# Engineering a nanobody against a bacterial 3-keto-disaccharide hydrolase domain protein

The target is a bacterial protein containing a 3-keto-disaccharide hydrolase domain.

Target sequence: MSEGIANKAKALYGDRYAEFLDNLEAYKYFPLSVYKKVENFKNGTISVKFKGISGRIDRAAGIAFDLKQNGDYLVIRANPLENNVVMFRMRKGKRSSVQWIRNIKIKSNKWYVLTVKIKGRRIKGYLNGKLYISYFNKTKISGKIGLWSKADSYVFFDDWKVKSE

Starting nanobody: QVQLVESGGGLVQPGRSLRLSCAASGYTSGYGYMAWYRQAPGKQRELVASIWDDGDTNYADSVKGRFTISRDNGKNTVYLQMNSLKPEDTAVYYCNVGQETYWGQGTQVTVSS

This is the structural model for those sequences.
Amino acid sequence: MSEGIANKAKALYGDRYAEFLDNLEAYKYFPLSVYKKVENFKNGTISVKFKGISGRIDRAAGIAFDLKQNGDYLVIRANPLENNVVMFRMRKGKRSSVQWIRNIKIKSNKWYVLTVKIKGRRIKGYLNGKLYISYFNKTKISGKIGLWSKADSYVFFDDWKVKSE
Amino acid sequence: QVQLVESGGGLVQPGRSLRLSCAASGYTSGYGYMAWYRQAPGKQRELVASIWDDGDTNYADSVKGRFTISRDNGKNTVYLQMNSLKPEDTAVYYCNVGQETYWGQGTQVTVSS
């Protein structure tokens, strides 16, 4: 990977994360960076490249979606430390797993593409184009979108793409 | 292990057509992304077209309207129909499965009078 890709990932993530870090006391346990250009994502494709560098407790990169004003959201994330891909929901401040796919070799310091495709109530999550998550949600997806990472994860993001249908 | 076998390349005159095929074998369960890339001498490899398991497609601007990607999920095969070929389409064409995960060995396409 070139220095340019790492710098672009830092610049993109840093802009949103810099605002977050400037308010760290208020966001100490808030793992989201919200993409403000999209208010209500329903159908389409969200993708991002990530490279997990370090993190003692966690090393995770995710796409958040269905983010509601009350703070509820869904995430699909990949974790090079735990070697898994997980979909979870946050509802009323409580996290619960939806699907947990284990034994997926994901190397640190290597770029991967995480993709979420949404069609109505169907949610699909792909890592490097391989399908790991397929879930039929109770309701149609509608909400804000963004990046997800835990506070001690050091992760580069690049090539954020959103295509609404 | 996934193995990718491209076919259909060759030498053709400008304005003619070629159809590339790429058969994927081995462990192919769950791969939703397939694509064709190309690389001309001295140039970087570039995306030509991609297709997802739900039928979503994407094309490089230079080939829109001339090339069509398609797939047969039952045969784990991706195709590239290349119409109205131009000399600048000359390249080695590579099959890709899994967004940079698996690559074919490539098939030469040469467009020359």
């Amino acid at each position: 990977m070139s220095e340019g890709i790492a710098n672009k990932a830092k610049a993109l993530y840093g802009d949103r994360y810099a605002e977050f870090l400037d308010n760290l006391e208020a966001y100490k346990y808030f793992p989201l960076s919200v993409y403000k250009k999209v208010e209500n994502f329903k159908n389409g494709t969200i993708s991002v490249k990530f490279k997990g560098i370090s993190g003692r407790i966690d090393r995770a990169a995710g796409i958040a979606f269905d983010l509601k004003q009350n703070g509820d959201y869904l995430v699909i994330r990949a974790n090079p430390l735990e070697n898994n891909v997980v979909m979870f929901r946050m509802r009323k401040g409580k996290r619960s797993s939806v699907q947990w796919i284990r034994n997926i070799k994901i190397k640190s310091n290597k770029w991967y593409v995480l993709t979420v495709k949404i069609k109505g109530r169907r949610i699909k999550g792909y890592l490097n184009g391989k399908l790991y998550i397929s879930y039929f949600n109770k309701t149609k997806i509608s909400g804000k979108i963004g990046l997800w990472s835990k506070a001690d994860s050091y992760v580069f993001f690049d090539d954020w793409k959103v295509k609404s249908e | 292990q996934v193995q990718l076998v491209e076919s259909g390349g060759g030498l053709v005159q400008p304005g003619r057509s070629l159809r590339l095929s790429c058969a994927a074998s081995g462990y192919t369960s769950g791969y939703g992304y397939m694509a064709w890339y190309r690389q001309a001498p001295g140039k970087q490899r570039e995306l030509v077209a991609s297709i997802w398991d739900d039928g979503d497609t994407n094309y490089a601007d230079s080939v829109k309207g001339r090339f069509t990607i398609s797939r047969d999920n039952g045969k784990n095969t991706v195709y590239l129909q290349m119409n109205s070929l131009k000399p600048e389409d000359t390249a080695v064409y590579y099959c890709n499965v899994g967004q940079e995960t698996y690559w074919g060995q490539g098939t030469q396409v040469t467009v020359s009078s």

The site on the target comprises strand residues T45, V113, T115, K117, K124, Y126, K130 and L131, with loop residues N128, G129 and E165. Numbering is sequential along each chain and follows no antibody scheme. All structures and outcomes here are computed predictions, not measurements.

In the starting model, the nanobody's CDR1 loop forms backbone hydrogen bonds with target G129 and L131. CDR2 covers the area around target K117 and Y126, and CDR3 reaches target V113 and N128. This design is the first lead, and each trial modifies the current lead and is compared with it.

## Trial 1: D54S/D56K/Q99D

Binder D54 and D56 form salt bridges with target K117 and K119, while binder Q99 lies against target V113, N128 and G129. The triple replacement ranks far worse, and no reliable binding arrangement emerges. Removing acids and adding a lysine beside the target's lysines is a plausible cause, although Q99D may contribute.

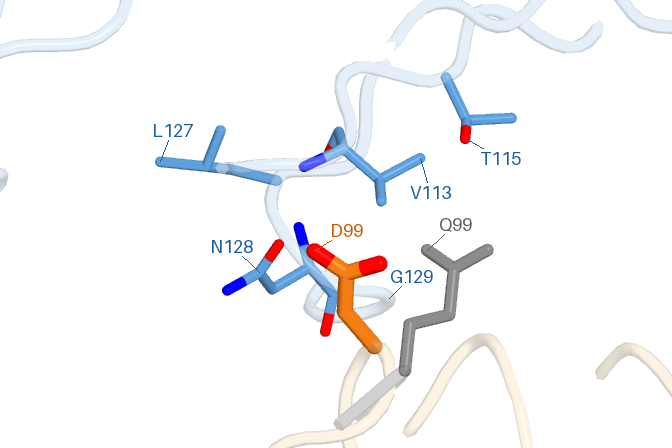
Q99D overlaid on the lead's pose, with the old side chain gray, the new one orange, and target residues including V113, N128 and G129 blue. The close-ups each come from a single predicted structure, whose polar contacts are dashed; some don't hold up in repeat predictions, and the text doesn't count them.

## Trial 2: Y31F

Binder Y31, in CDR1, rests against target K130, and phenylalanine removes only its hydroxyl. The replacement is expected to hurt. F31 merely grazes target G129, binder Y27 takes up contact with K130, and binder G30 loses its backbone hydrogen bond to target L131. The hydroxyl may help position the loop in this design.

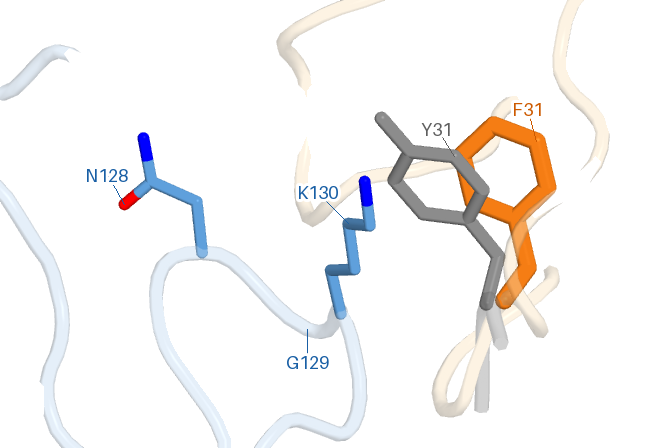
Y31F beside target N128, G129 and K130.

## Trial 3: W52D

Binder W52, in CDR2, spreads across target T115, K117, Y126 and G129. Aspartate here is predicted to destabilize the complex, and the variant cannot be placed with confidence. Although its charge complements K117, a short carboxylate probably cannot substitute for the broad surface of an indole ring.

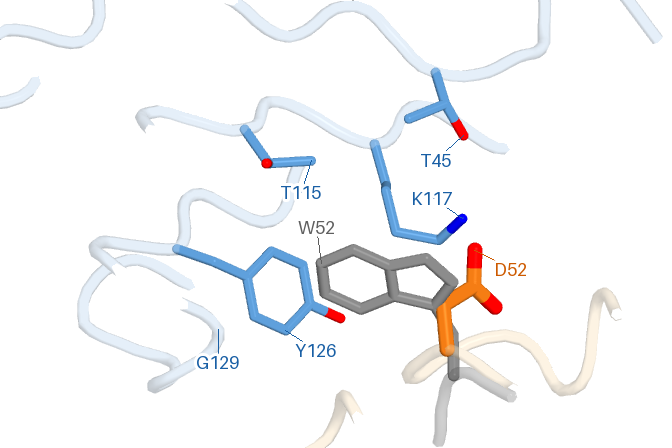
W52D overlaid on the lead's pose, near target T115, K117, Y126 and G129.

## Trial 4: D53F/D54Y/T57Q

In CDR2, D53 hydrogen-bonds to target Y126, D54 pairs with target K117 and K119, and T57 brushes target K163. This combination ranks much worse and yields no dependable pose. Bulky aromatic rings may be poor substitutes for the aspartates' polar interactions, but the individual effects cannot be separated.

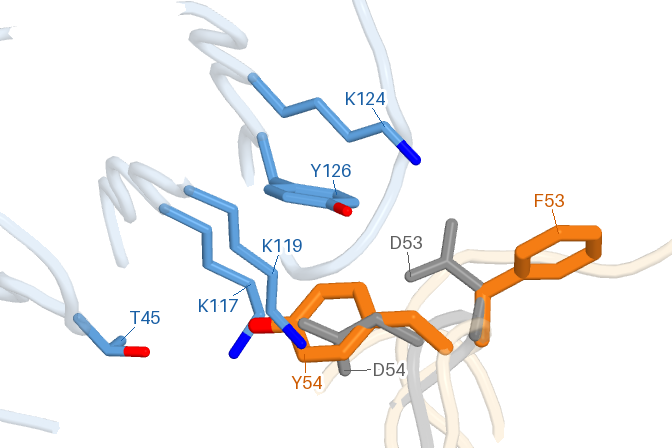
D53F and D54Y overlaid on the lead's pose, near target K117, K119, K124 and Y126.

## Trial 5: G98L

Binder G98, in CDR3, makes only glancing contact with target N128 and G129. Leucine is predicted to stabilize the complex, and G98L is carried forward.

L98 lies against target K130, which binder Y31 no longer packs against, and binder D54 gains packing with target K117. Lysine has a long hydrocarbon stem beneath its charged tip, and leucine probably helps by covering that stem on K130.

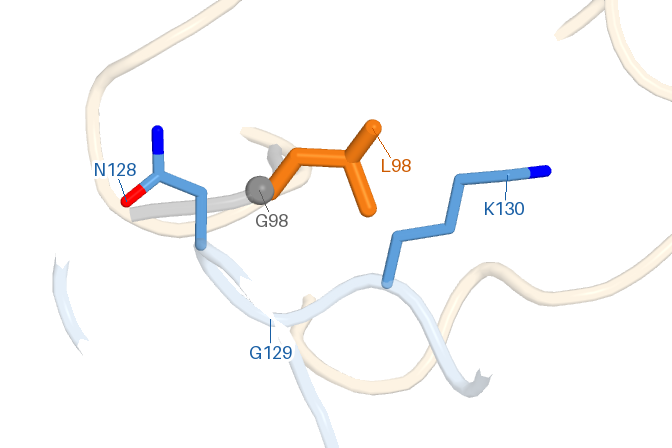
G98L beside target N128, G129 and K130.

## Trial 6: Y31F/N58A/Q99I

Binder Y31 now only grazes target G129, and N58 in CDR2 has no persistent target contact. Binder Q99 touches target V113, N128 and G129 and hydrogen-bonds to the G129 backbone. The variant ranks better and becomes the current lead, with all three replacements joining G98L.

I99 keeps the same neighbors and forms a backbone hydrogen bond with target N128, while binder L98 extends its packing to G129. F31 remains marginal and A58 makes no lasting contact. Isoleucine's nonpolar fit beside V113 is a reasonable explanation, but it is not tested alone. Nor does the result show that Y31F, unfavorable by itself earlier, has become useful.

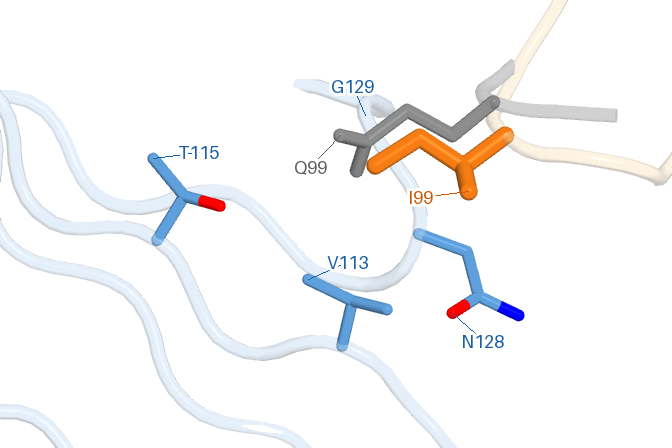
Q99I beside target V113, T115, N128 and G129.

## Trial 7: Y27L/F31Y/D54V

In the current lead, Y27 leans on target K130, F31 skims target G129, and D54 forms a salt bridge with target K117. These replacements are expected to hurt greatly, and the pose becomes uncertain. Valine cannot maintain the salt bridge, which may matter, though the CDR1 changes could also be responsible.

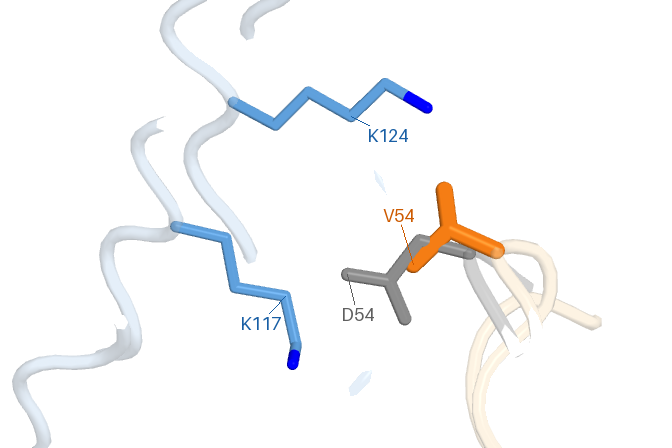
D54V overlaid on the lead's pose, near target K117 and K124.

## Trial 8: Y33T

Binder Y33, in CDR1, packs against target G129 and shares a backbone hydrogen bond with it. Threonine ranks far worse, with no trustworthy placement on the target. Glycine leaves the target backbone exposed to a flat ring, and a short, branched side chain probably cannot provide the same cover or support for the loop.

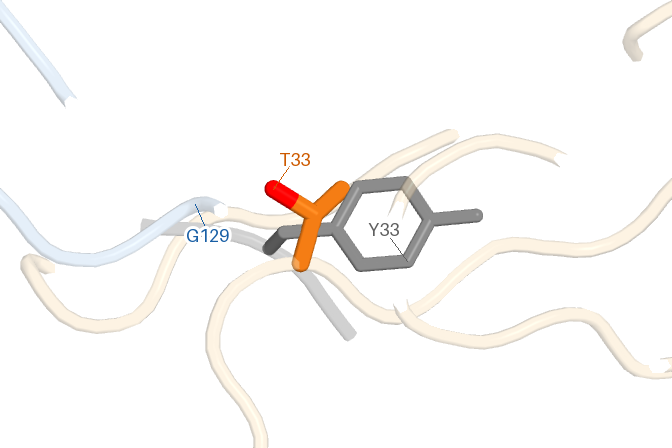
Y33T beside target G129.

## Trial 9: Y27H/D53N/T101Y

Binder Y27 contacts target K130, binder D53 hydrogen-bonds to target Y126, and T101 in CDR3 lightly touches target N128. Together, the replacements are predicted to destabilize the complex severely. No reliable pose is available to explain why. Asparagine may accept the hydrogen bond less well than aspartate, or the new tyrosine may crowd the edge of the site.

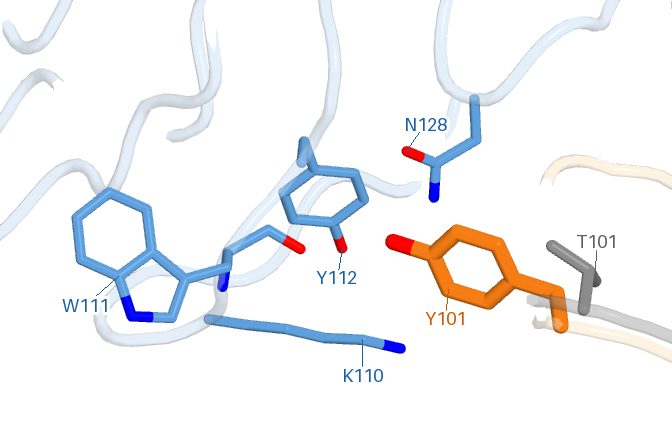
T101Y overlaid on the lead's pose, near target K110, W111, Y112 and N128.

## Trial 10: Y33W

This replacement enlarges the ring of binder Y33, which sits against target G129. The variant ranks far below the current lead. The nanobody shifts, and W33 has no consistent target contact, losing both the packing and the backbone bond. Taken with Y33T, this suggests that the position needs tyrosine's particular size and shape, and that being aromatic is not enough.

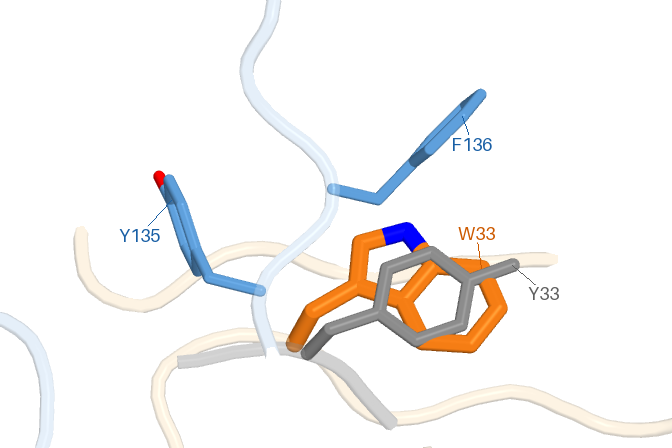
Y33W with the old binder overlaid on the new pose, near target Y135 and F136.

## Trial 11: G32S/Y33F/I99V

Binder G32 and Y33 make backbone hydrogen bonds with target G129, while binder I99 contacts target V113, N128 and G129. Though chemically modest, the replacements are expected to hurt badly, and they leave the binding geometry unresolved. The fit around this target loop may be too close to tolerate small changes, but no single replacement can be blamed.

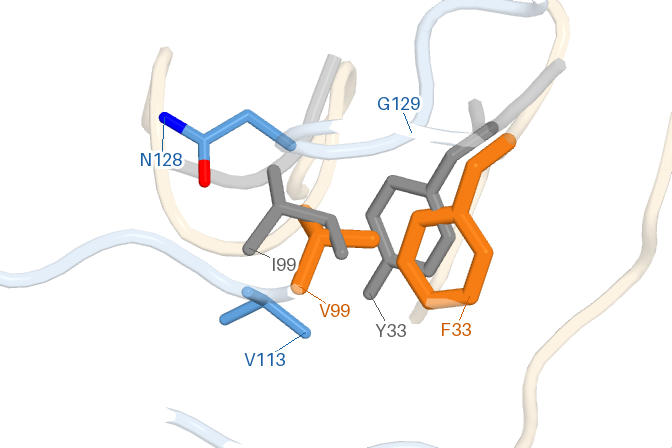
I99V and Y33F beside target V113, N128 and G129.

## Trial 12: L98R

Binder L98 covers target G129 and K130. Arginine in its place ranks much worse.

R98 nevertheless packs against target N128 and K130 and hydrogen-bonds to target Y132 and the L127 backbone, while binder D54 gains a salt bridge with target K119. However, R98 also brings a positive charge close to K130. Repulsion and the cost of shedding water from a charged group may outweigh the added contacts.

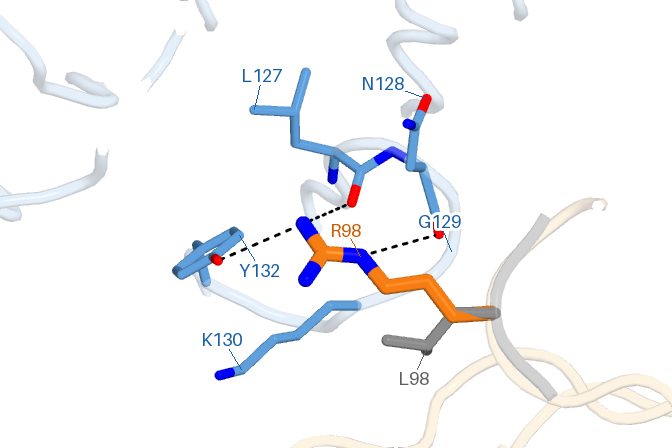
L98R among target L127, N128, G129, K130 and Y132.

## Trial 13: Y27Q/W52E/L98K

Binder Y27 and L98 both touch target K130, and binder W52 spans target T115, K117, Y126 and G129. Replacing all three is predicted to destabilize the complex greatly, and no convincing pose results. Lost nonpolar packing is a likely cause, consistent with the separate results for an acid at position 52 and a base at position 98.

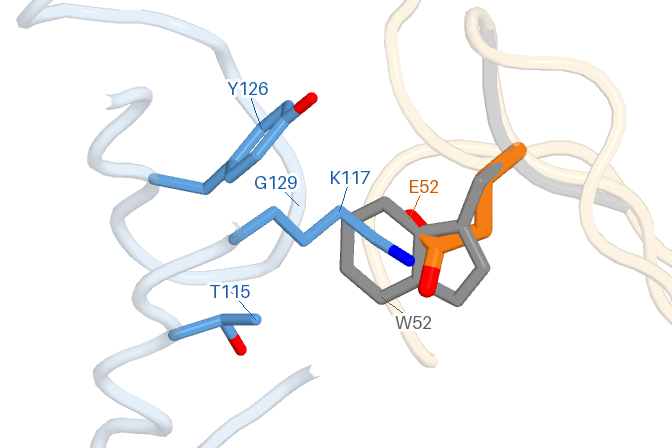
W52E overlaid on the lead's pose, near target T115, K117, Y126 and G129.

## Trial 14: G30D/G32A/W52D

Binder G30 and G32 bond through their backbones to target L131 and G129, respectively, and binder W52 covers the patch around target Y126. The variant ranks far worse, with its position on the target uncertain. W52D was already unfavorable alone, and replacing the glycines may also restrict the backbone shapes available to CDR1.

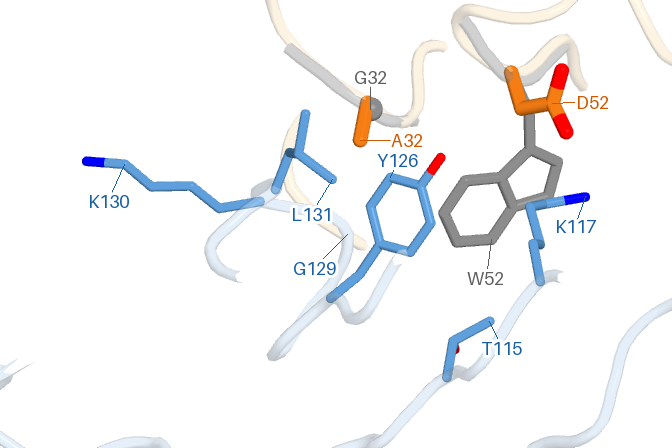
W52D and G32A overlaid on the lead's pose, near target K117, Y126, G129 and L131.

## Trial 15: Y27D/G30Q/L98S

Binder Y27 and L98 pack against target K130, next to the backbone bond between binder G30 and target L131. This set is expected to hurt.

D27 forms a salt bridge with K130, Q30 packs against that lysine, and binder S29 now bonds to L131. Binder D56 also gains a salt bridge with target K163. However, S98 makes only faint contact, and binder I99 loses its packing on target G129. The new polar interactions apparently do not repay the lost packing.

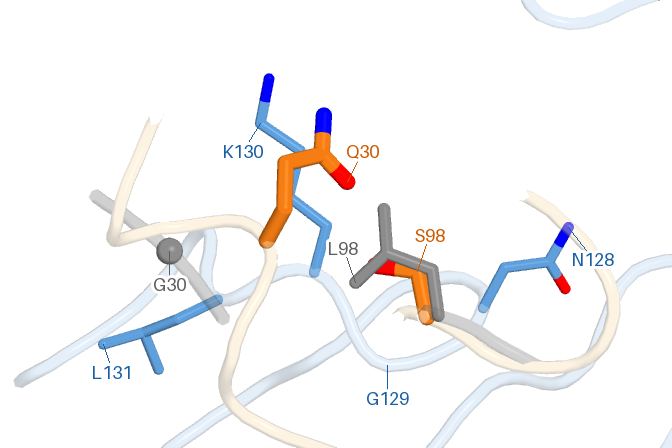
L98S and G30Q beside target N128, G129, K130 and L131.

## Trial 16: F31Y/L98G/I99Q

These replacements restore the starting sequence except for N58A. Binder F31 grazes target G129, while binder L98 and I99 together cover target V113 and N128 through K130. The reversion ranks much worse.

Y31 regains contact with K130, but G98 scarcely reaches the target, and Q99 bonds to the G129 backbone in place of N128. This supports the value of the nonpolar CDR3 pair and suggests that N58A alone cannot account for the lead's advantage.

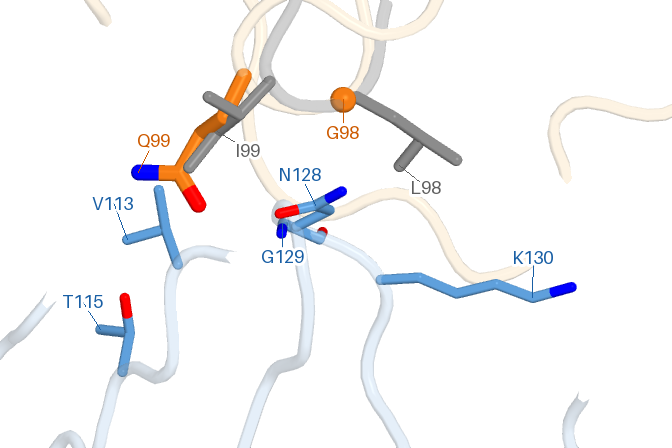
I99Q and L98G beside target V113, N128, G129 and K130.

## Trial 17: G30L

Binder G30 shares a backbone hydrogen bond with target L131. Leucine here is predicted to destabilize the complex. The bond persists, so the contacts do not explain the result. Glycine may simply adopt the required loop conformation more easily.

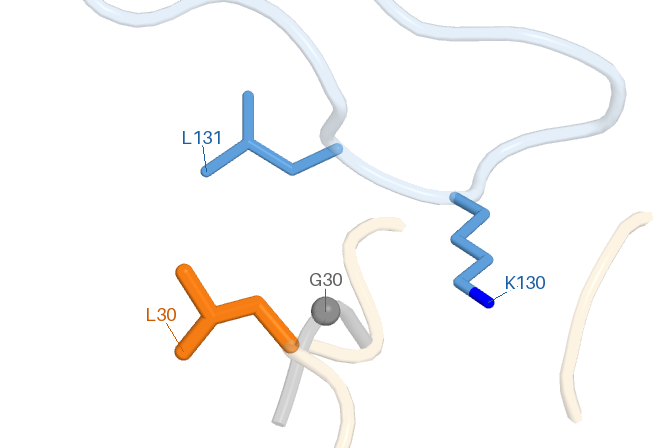
G30L beside target K130 and L131.

## The resulting design

The best design is the lead from trial 6, Y31F/N58A/G98L/Q99I. It ranks far better than the starting nanobody, and its interface is predicted with moderate confidence.

Final sequence: QVQLVESGGGLVQPGRSLRLSCAASGYTSGFGYMAWYRQAPGKQRELVASIWDDGDTAYADSVKGRFTISRDNGKNTVYLQMNSLKPEDTAVYYCNVLIETYWGQGTQVTVSS

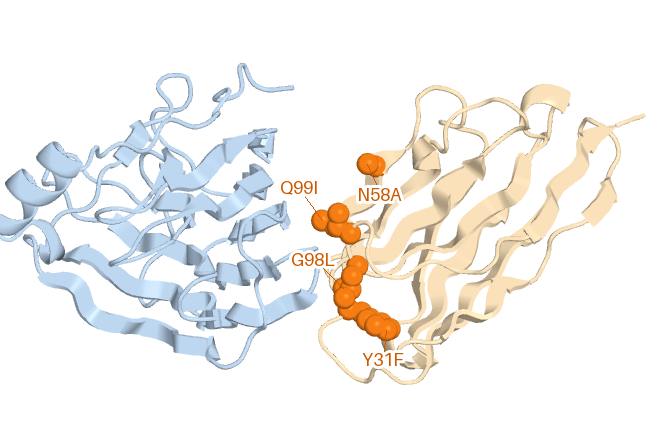
The final complex, with the target pale blue, the binder pale orange, and side chains that differ from the start shown as orange spheres.

## What this target wants from a binder

The predictions favor backbone hydrogen bonds to target N128, G129 and L131, surrounded by close packing. In CDR3, they favor leucine at binder position 98 against target K130, the only gain traced to a single replacement. Isoleucine at position 99 appears to suit target V113, though its evidence comes from combined changes.

In CDR1, the models prefer tyrosine at position 33 and glycine at 30. Keeping G32 and Y27 is also consistent with the results, although neither is tested alone. In CDR2, they favor the broad ring of W52 and, less directly, D53 beside target Y126 and the acids D54 and D56 beside target K117.

The changes predicted to be worth avoiding are an acid at binder position 52, a positive charge at 98, a much smaller or larger residue at 33, added bulk at 30, and combinations that remove the CDR2 aspartates. Although the site is rich in lysine, extra salt bridges are not expected to compensate for lost nonpolar packing.